# Substitutions in a minibinder against a Comamonas HIT family protein

The target is a HIT (histidine triad) family protein from Comamonas. Its site comprises a helix, the loop following it, a neighboring stretch of strand and a second loop. Every structure here is predicted, and every verdict on binding is computed from those structures rather than measured.

Target sequence: MVNDCIFCQIINGKSPAHILWEDENHMAFLSIFPNTPGFSVVVTKEHLPSYVVDLDDVRFANLFLAARKVCKMIDLGVDDVARTGIIAEGYGVDHAHIKLFPMHQTPKSWAQIKSNNNKVFSKYEGYISSHDGPRASDLELQLMAKKIKGI

Starting binder, 63 residues: PYRVEPTENLPPAEIDRLVDRFHELVDMPGSAQDPELKAEYKEIQRRLVAAGLLPAYLLGQPR

Backbone model:
Amino acid sequence: MVNDCIFCQIINGKSPAHILWEDENHMAFLSIFPNTPGFSVVVTKEHLPSYVVDLDDVRFANLFLAARKVCKMIDLGVDDVARTGIIAEGYGVDHAHIKLFPMHQTPKSWAQIKSNNNKVFSKYEGYISSHDGPRASDLELQLMAKKIKGI
Amino acid sequence: PYRVEPTENLPPAEIDRLVDRFHELVDMPGSAQDPELKAEYKEIQRRLVAAGLLPAYLLGQPR
């Protein structure tokens, strides 16, 4: 139980939130600093560390299943949203959560939408982006693959 | 809590039907890409709230 954690305070009713959904082990609420309308978080009610990749199999799976349900609520409830993006990074609040990004003004049928941004990150700058960078050489790719694989 | 003061009285069987359909739409692949299903979802939400039920909490209940 962590009194300094804003998510714990929201879960325990000590801080207000706009709650979207809740089950036995999870709560979803709107971000009060949205970068798009409807930007939301799904948190574990238990105060778990923010790197969700390190959660045990059951907690990891259940958090993503909870996020899936909330994504469907957003997609069904918001007229110009057909899909919601799922982001897990965890450097904002040290409490296991998933961020949900409603993709406004997107087509009902799949169509390619690509960013003109080709920025390359040499360090984490406080946000994750799914845009493509410039094409890498095959040599660069071979060297990185060897490093990850330990060869 | 997942109840509020009702503004309409719905028969229990109709409430059960609305709850079942609500869960079905959330679980149905492609539902969010069909304008008629989105409209149905919003109407179901409205009717459940009018009957005193908060739909968001219904999804968190075991089936």

On the target, the helix runs through Lys69 to Gly77, the following loop covers Val78 to Arg83, the strand includes Leu20 to Asp23, and the second loop includes Pro107 to Trp110. Each round is compared with the parent, meaning the best design so far. Substitutions always refer to the binder.

## Round 1: K38L

K38L is predicted to impair binding. The parent's Lys38, in helix 2, touches target Leu76 and hydrogen bonds to the backbone of target Asp75, Val78, Asp79 and Val81. The variant cannot be placed reliably. Lysine's ammonium group suits the exposed carbonyls where a helix ends, and leucine probably fails because its side chain donates no hydrogen bonds.

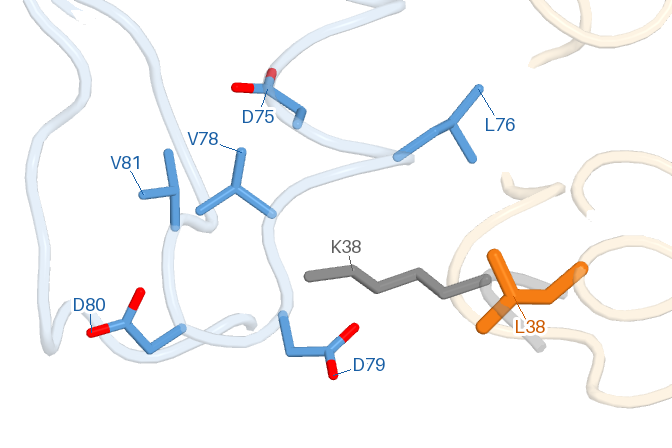
K38L near target Asp75, Leu76 and Val78 to Val81, with the old side chain gray, the new one orange and target residues blue. These views use one predicted model apiece and draw its polar contacts as dashes; the text goes by what most predictions agree on, which may be fewer bonds.

## Round 2: A32F + K38L + Y57N

A32F + K38L + Y57N is computed to be unfavorable. The binder's Ala32 lies against target Asp75 and Leu76, and its Tyr57 against target Glu22, but the variant's position is uncertain. K38L is harmful alone, so the other two substitutions cannot be judged.

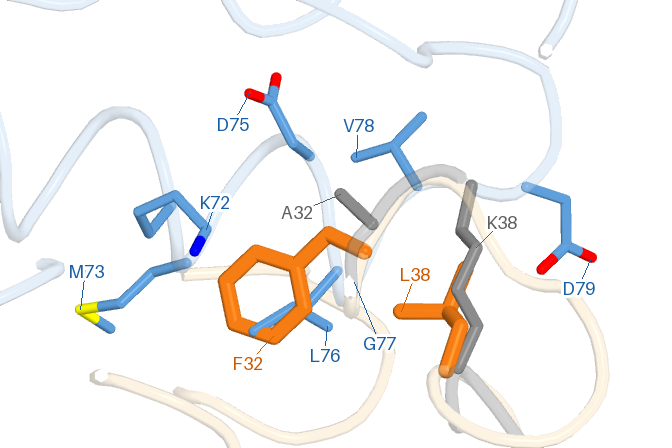
K38L and A32F overlaid on the parent's pose, near target Lys72 and Asp75 to Asp79.

## Round 3: Y41L

Y41L is predicted to impair binding. The binder's Tyr41, in helix 2, rests on target Leu76, and with leucine there no dependable complex emerges. Hydrophobicity alone seems insufficient, perhaps because leucine lacks the ring's reach and broad face.

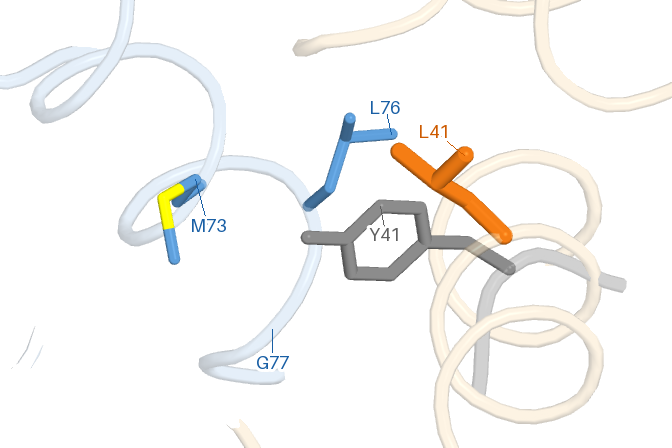
Y41L overlaid on the parent's pose, beside target Met73, Leu76 and Gly77.

## Round 4: Y41H

Y41H is computed to be unfavorable too, again without a trustworthy pose. Histidine keeps a ring, but a smaller, more polar one. Both results suggest that covering target Leu76 takes something of tyrosine's size.

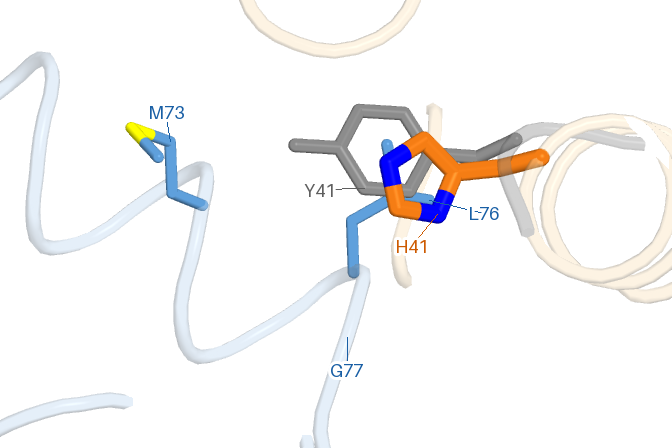
Y41H beside target Met73, Leu76 and Gly77.

## Round 5: A32G

A32G is predicted to improve binding and enters the parent. The binder's loop gives up alanine's contact with target Asp75 and Leu76, which Gly32 only grazes. Elsewhere, binder Gln33 settles against target Ala82, binder Lys38 against target Asp79, and the backbone of binder Leu59 hydrogen bonds to target Trp21. Removing the methyl group may give the loop room or flexibility to seat its neighbors better.

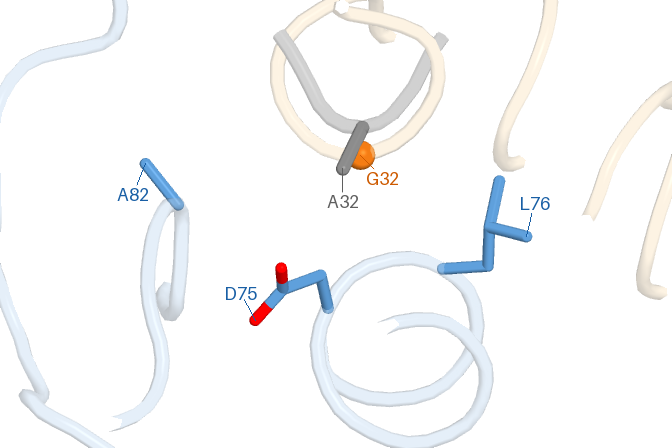
A32G near target Asp75, Leu76 and Ala82.

## Round 6: P29F

P29F is computed to be strongly unfavorable. The binder's Pro29 only brushes target Lys72, yet the variant has no reliable placement. That slight contact does not explain the result; proline may shape the loop, or phenylalanine may crowd the target helix.

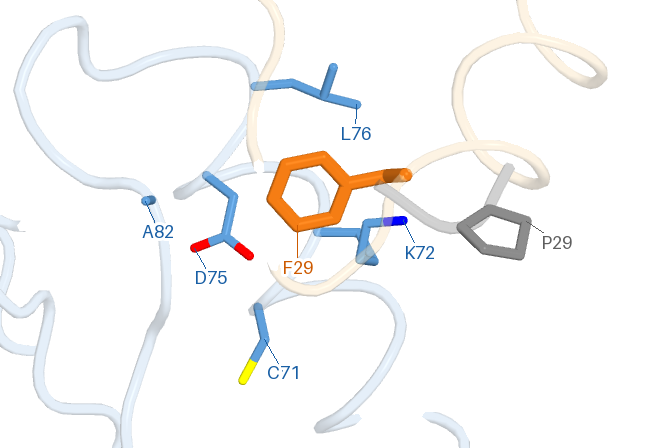
P29F overlaid on the parent's pose, near target Lys72, Asp75 and Leu76.

## Round 7: M28E

M28E leaves predicted binding essentially unchanged, and the parent stays. Binder residue 28 hydrogen bonds to target Lys72 through its backbone both before and after, which probably explains why the side chain can be swapped.

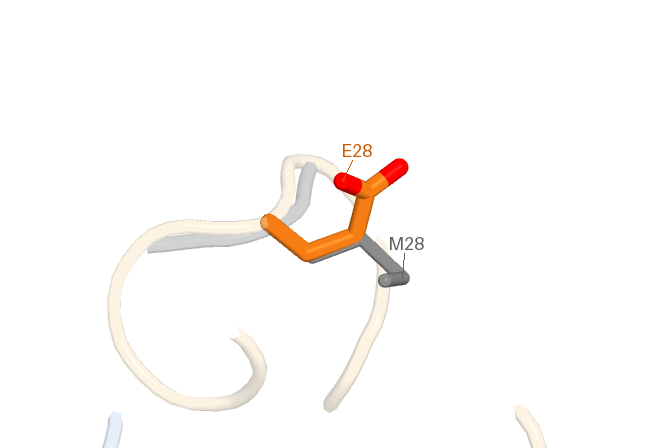
M28E, with no target residue close enough to be drawn.

## Round 8: V26R

V26R is predicted to impair binding severely. The binder's Val26, in helix 1, touches target Lys69 and makes a backbone hydrogen bond to target Lys72. With arginine, the pose becomes uncertain. A long cationic side chain plausibly fits poorly beside two lysines.

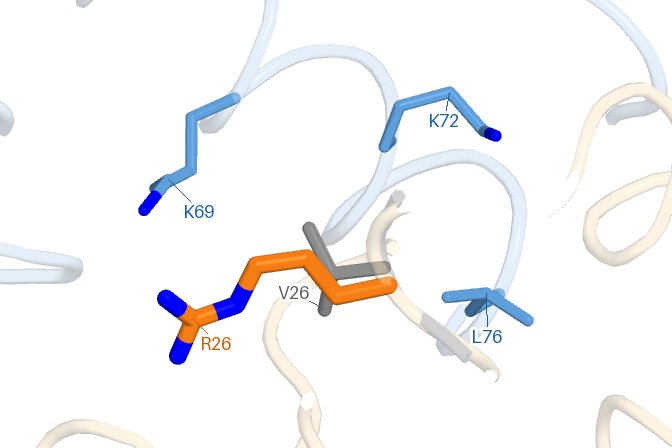
V26R overlaid on the parent's pose, near target Lys69, Lys72 and Leu76.

## Round 9: K38R + K42M + L59R

K38R + K42M + L59R is computed to be highly unfavorable, with no credible complex. Besides altering binder Lys38, it removes the salt bridge from binder Lys42 to target Asp79 and puts a charge where binder Leu59 meets target Met73. Any of these could be responsible.

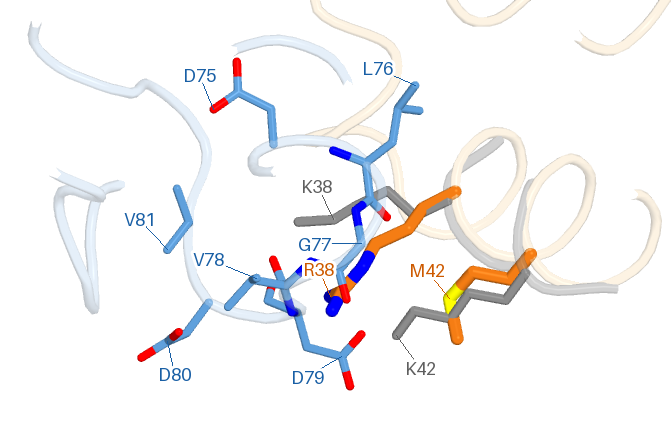
K38R and K42M overlaid on the parent's pose, along target Asp75 to Val81.

## Round 10: G60Y

G60Y is predicted to impair binding. The binder's Gly60, in helix 3, skims the target strand, whereas Tyr60 lies against target Glu22, Asp23 and Glu24. Binder Leu59 gains contact with target Trp21 but loses its backbone hydrogen bonds to target Trp21 and Lys69. The added bulk apparently costs more than it earns.

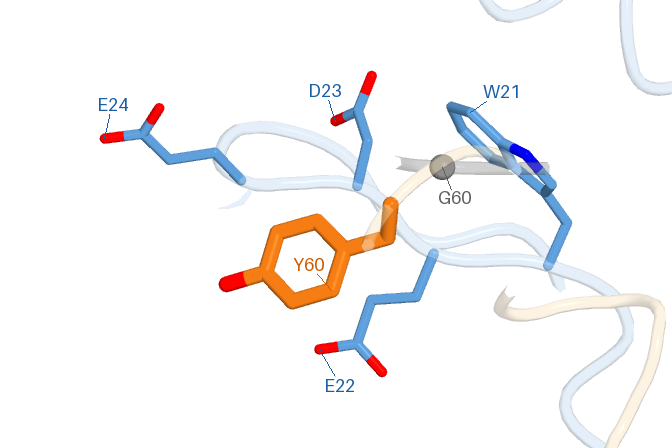
G60Y beside target Trp21 to Glu24.

## Round 11: P29R + P35F

P29R + P35F is computed to be strongly unfavorable, and the binder cannot be positioned with confidence. Its Pro29 sits near target Lys72, and its Pro35 touches target Lys108. Lost backbone rigidity or charge repulsion could contribute, but the substitutions cannot be separated.

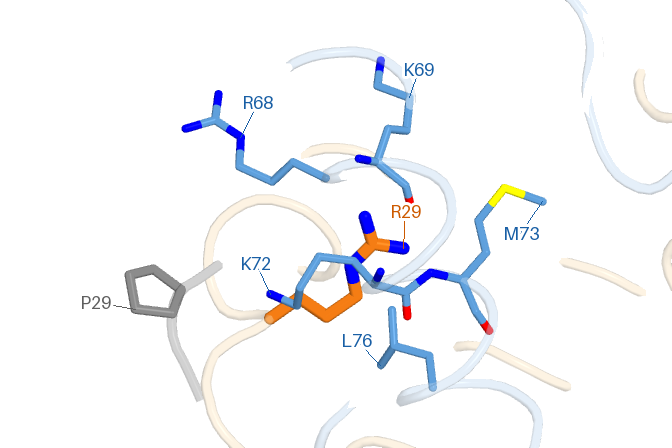
P29R overlaid on the parent's pose, near target Arg68, Lys69 and Lys72.

## Round 12: Q33V + K38L

Q33V + K38L is predicted to impair binding greatly, leaving no dependable pose. Valine shortens binder Gln33, which reaches target Ala82 and Lys108. Since Lys38's hydrogen bonds are removed as well, valine's own effect is unknown.

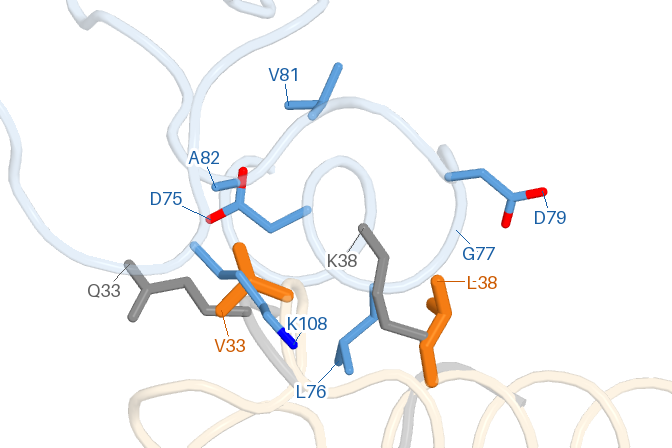
K38L and Q33V overlaid on the parent's pose, near target Asp75, Asp79, Ala82 and Lys108.

## Round 13: Q33Y

Q33Y is computed to be favorable and is carried forward. Binder Tyr33 keeps glutamine's contacts with target Ala82 and Lys108, extends to target Arg83 and Ser109, and hydrogen bonds to Arg83. A broad ring with a polar tip seems well suited to bridging the two target loops.

Binder Ser31 also gains contact with target Leu76. The improvement comes despite lost backbone hydrogen bonds from binder Val26 to target Lys72 and binder Leu59 to target Trp21, and less contact between binder Lys38 and target Asp79.

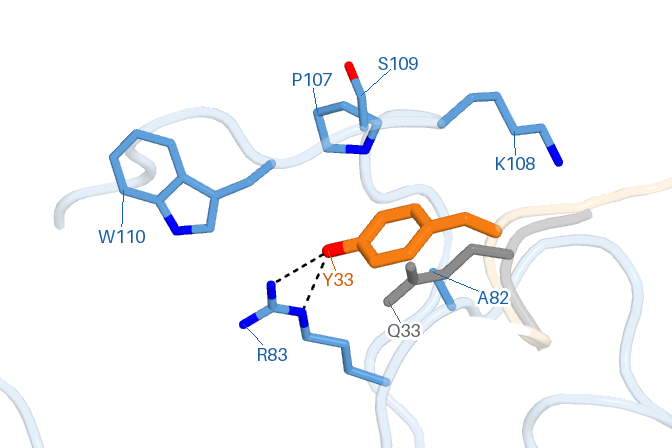
Q33Y among target Ala82, Arg83 and Pro107 to Trp110.

## Round 14: V4R + G30N

With V4R + G30N, predicted binding stays about level, so neither is kept. Binder position 4 makes no lasting target contact with either side chain. Binder Asn30 grazes target Lys72, as glycine does, and adds only a faint contact with target Arg83.

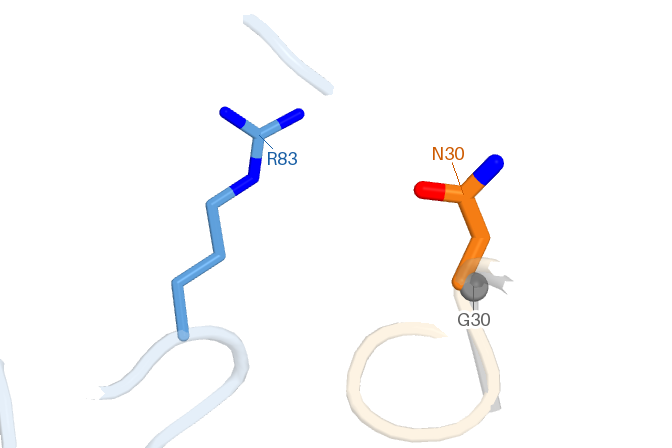
G30N near target Arg83.

## Round 15: L58Y

L58Y is predicted to impair binding. Neither leucine nor tyrosine at this position in binder helix 3 steadily touches the target, so contacts offer no explanation.

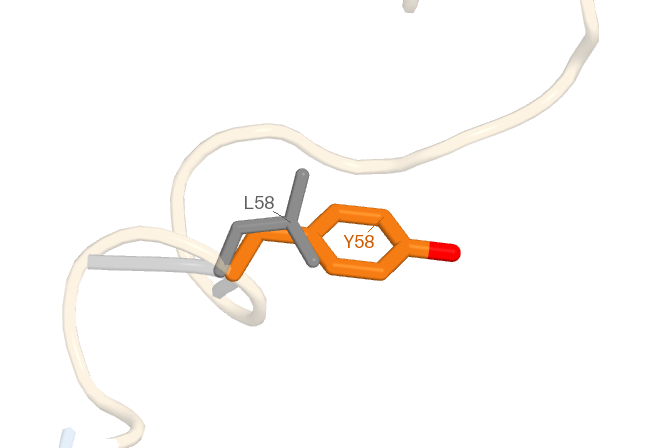
L58Y, with no target residue near enough to be shown.

## Round 16: T7R + V26L + L54D

T7R + V26L + L54D is predicted to improve binding, and all three join the parent. Binder Val26 by now only skims the target helix, while the longer Leu26 nestles against target Lys72 and Met73. Binder Leu59 regains its backbone hydrogen bond to target Trp21.

Binder positions 7 and 54 have no steady target contact before or after. Leucine's uncharged extra reach is the likeliest explanation, though no variant isolates it.

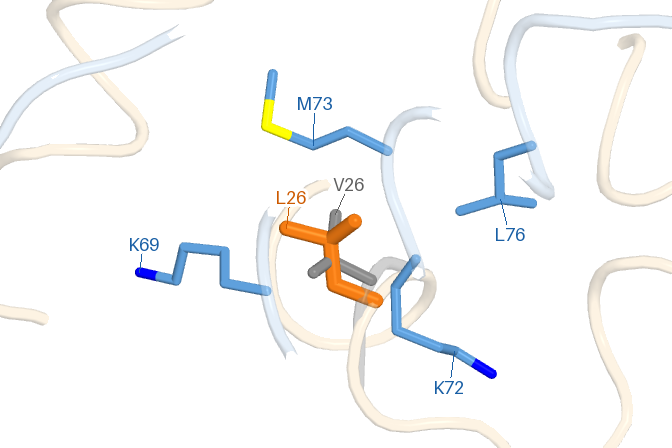
V26L beside target Lys69, Lys72, Met73 and Leu76.

## Round 17: L37F + Y41I + G60W

L37F + Y41I + G60W is computed to be very unfavorable, with no reliable pose. It enlarges binder Leu37, at the edge of target Leu76, removes the Tyr41 ring from target Leu76 and Gly77, and adds bulk beside the target strand. The last two echo earlier setbacks, but blame cannot be assigned.

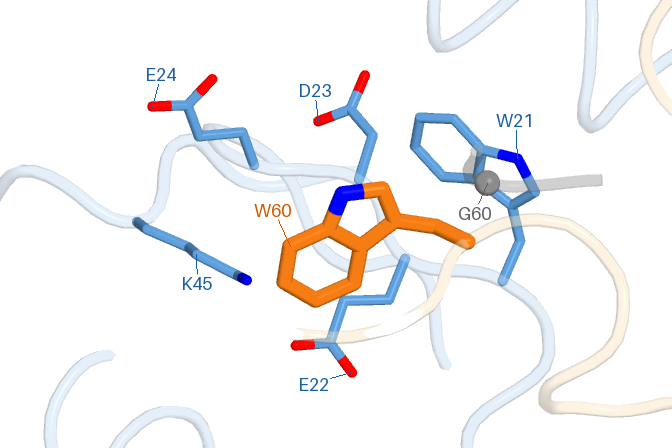
G60W near target Trp21 to Glu24 and Lys45.

## Round 18: L25W + G32K + K38Q

L25W + G32K + K38Q is predicted to impair binding sharply, and the complex is again uncertain. Binder Leu25, which brushes target Leu76, and binder Gly32, near target Asp75, both grow. Glutamine at binder position 38 can donate hydrogen bonds but lacks lysine's charge and reach. Crowding and weaker bonding are both possible causes.

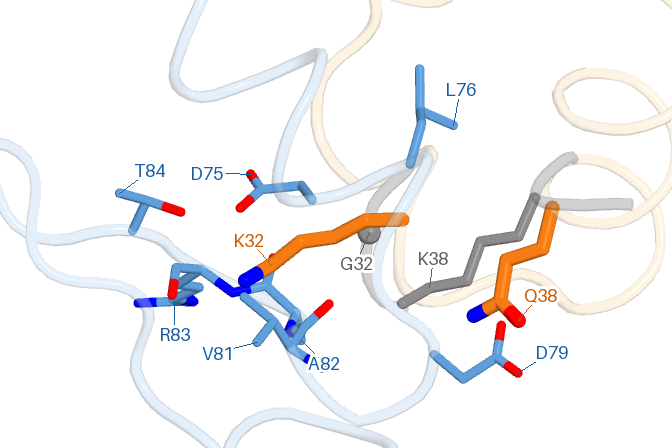
K38Q and G32K overlaid on the parent's pose, near target Asp75, Asp79 and Val81 to Thr84.

## Round 19: F22L + G30N

F22L + G30N is computed to be favorable, and both are kept. Binder position 22, in helix 1, has no steady target contact either way. Binder Asn30 again adds a light touch on target Arg83, while binder Leu59 loses its hydrogen bond to target Trp21. These contacts do not explain the gain. G30N made no evident difference alongside V4R, which hints at F22L, but that was on another parent.

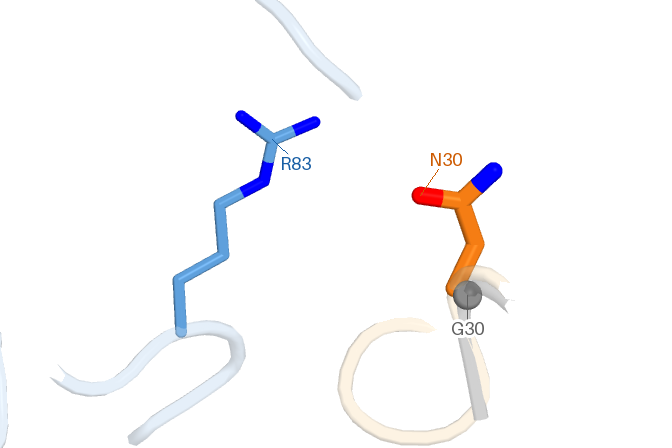
G30N beside target Arg83.

## The resulting design

The best design carries T7R + F22L + V26L + G30N + A32G + Q33Y + L54D. Its interface is confidently modelled, and it is predicted to bind far better than the starting binder.

Final sequence: PYRVEPRENLPPAEIDRLVDRLHELLDMPNSGYDPELKAEYKEIQRRLVAAGLDPAYLLGQPR

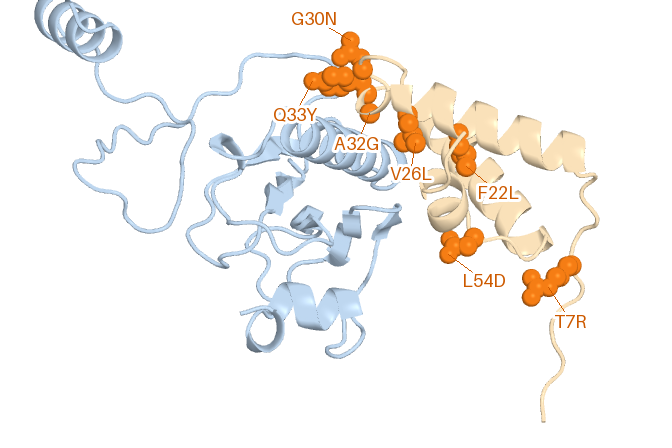
The whole final complex, with the target pale blue, the binder pale orange and side chains that differ from the start as orange spheres.

## What this target wants from a binder

The predictions favor lysine at binder position 38, hydrogen bonding to the backbone at the end of the target helix, and tyrosine at 41, covering target Leu76. They also favor tyrosine at 33, spanning the target's Arg83 and Lys108 loops, with glycine just before it at 32.

Along the target helix, the best model uses binder Leu26 and Leu59 against target Met73, and binder Ser31 and the backbone of Met28 to hydrogen bond with target Lys72. Binder Lys42 pairs with target Asp79. None of these contacts is removed alone, so the evidence for them is weaker.

The predictions argue against leucine at binder position 38, smaller side chains at 41, arginine at 26, replacing Pro29 with a bulky residue, and large aromatics at 58 or 60. Extra contact appears useful only when the existing anchors stay seated.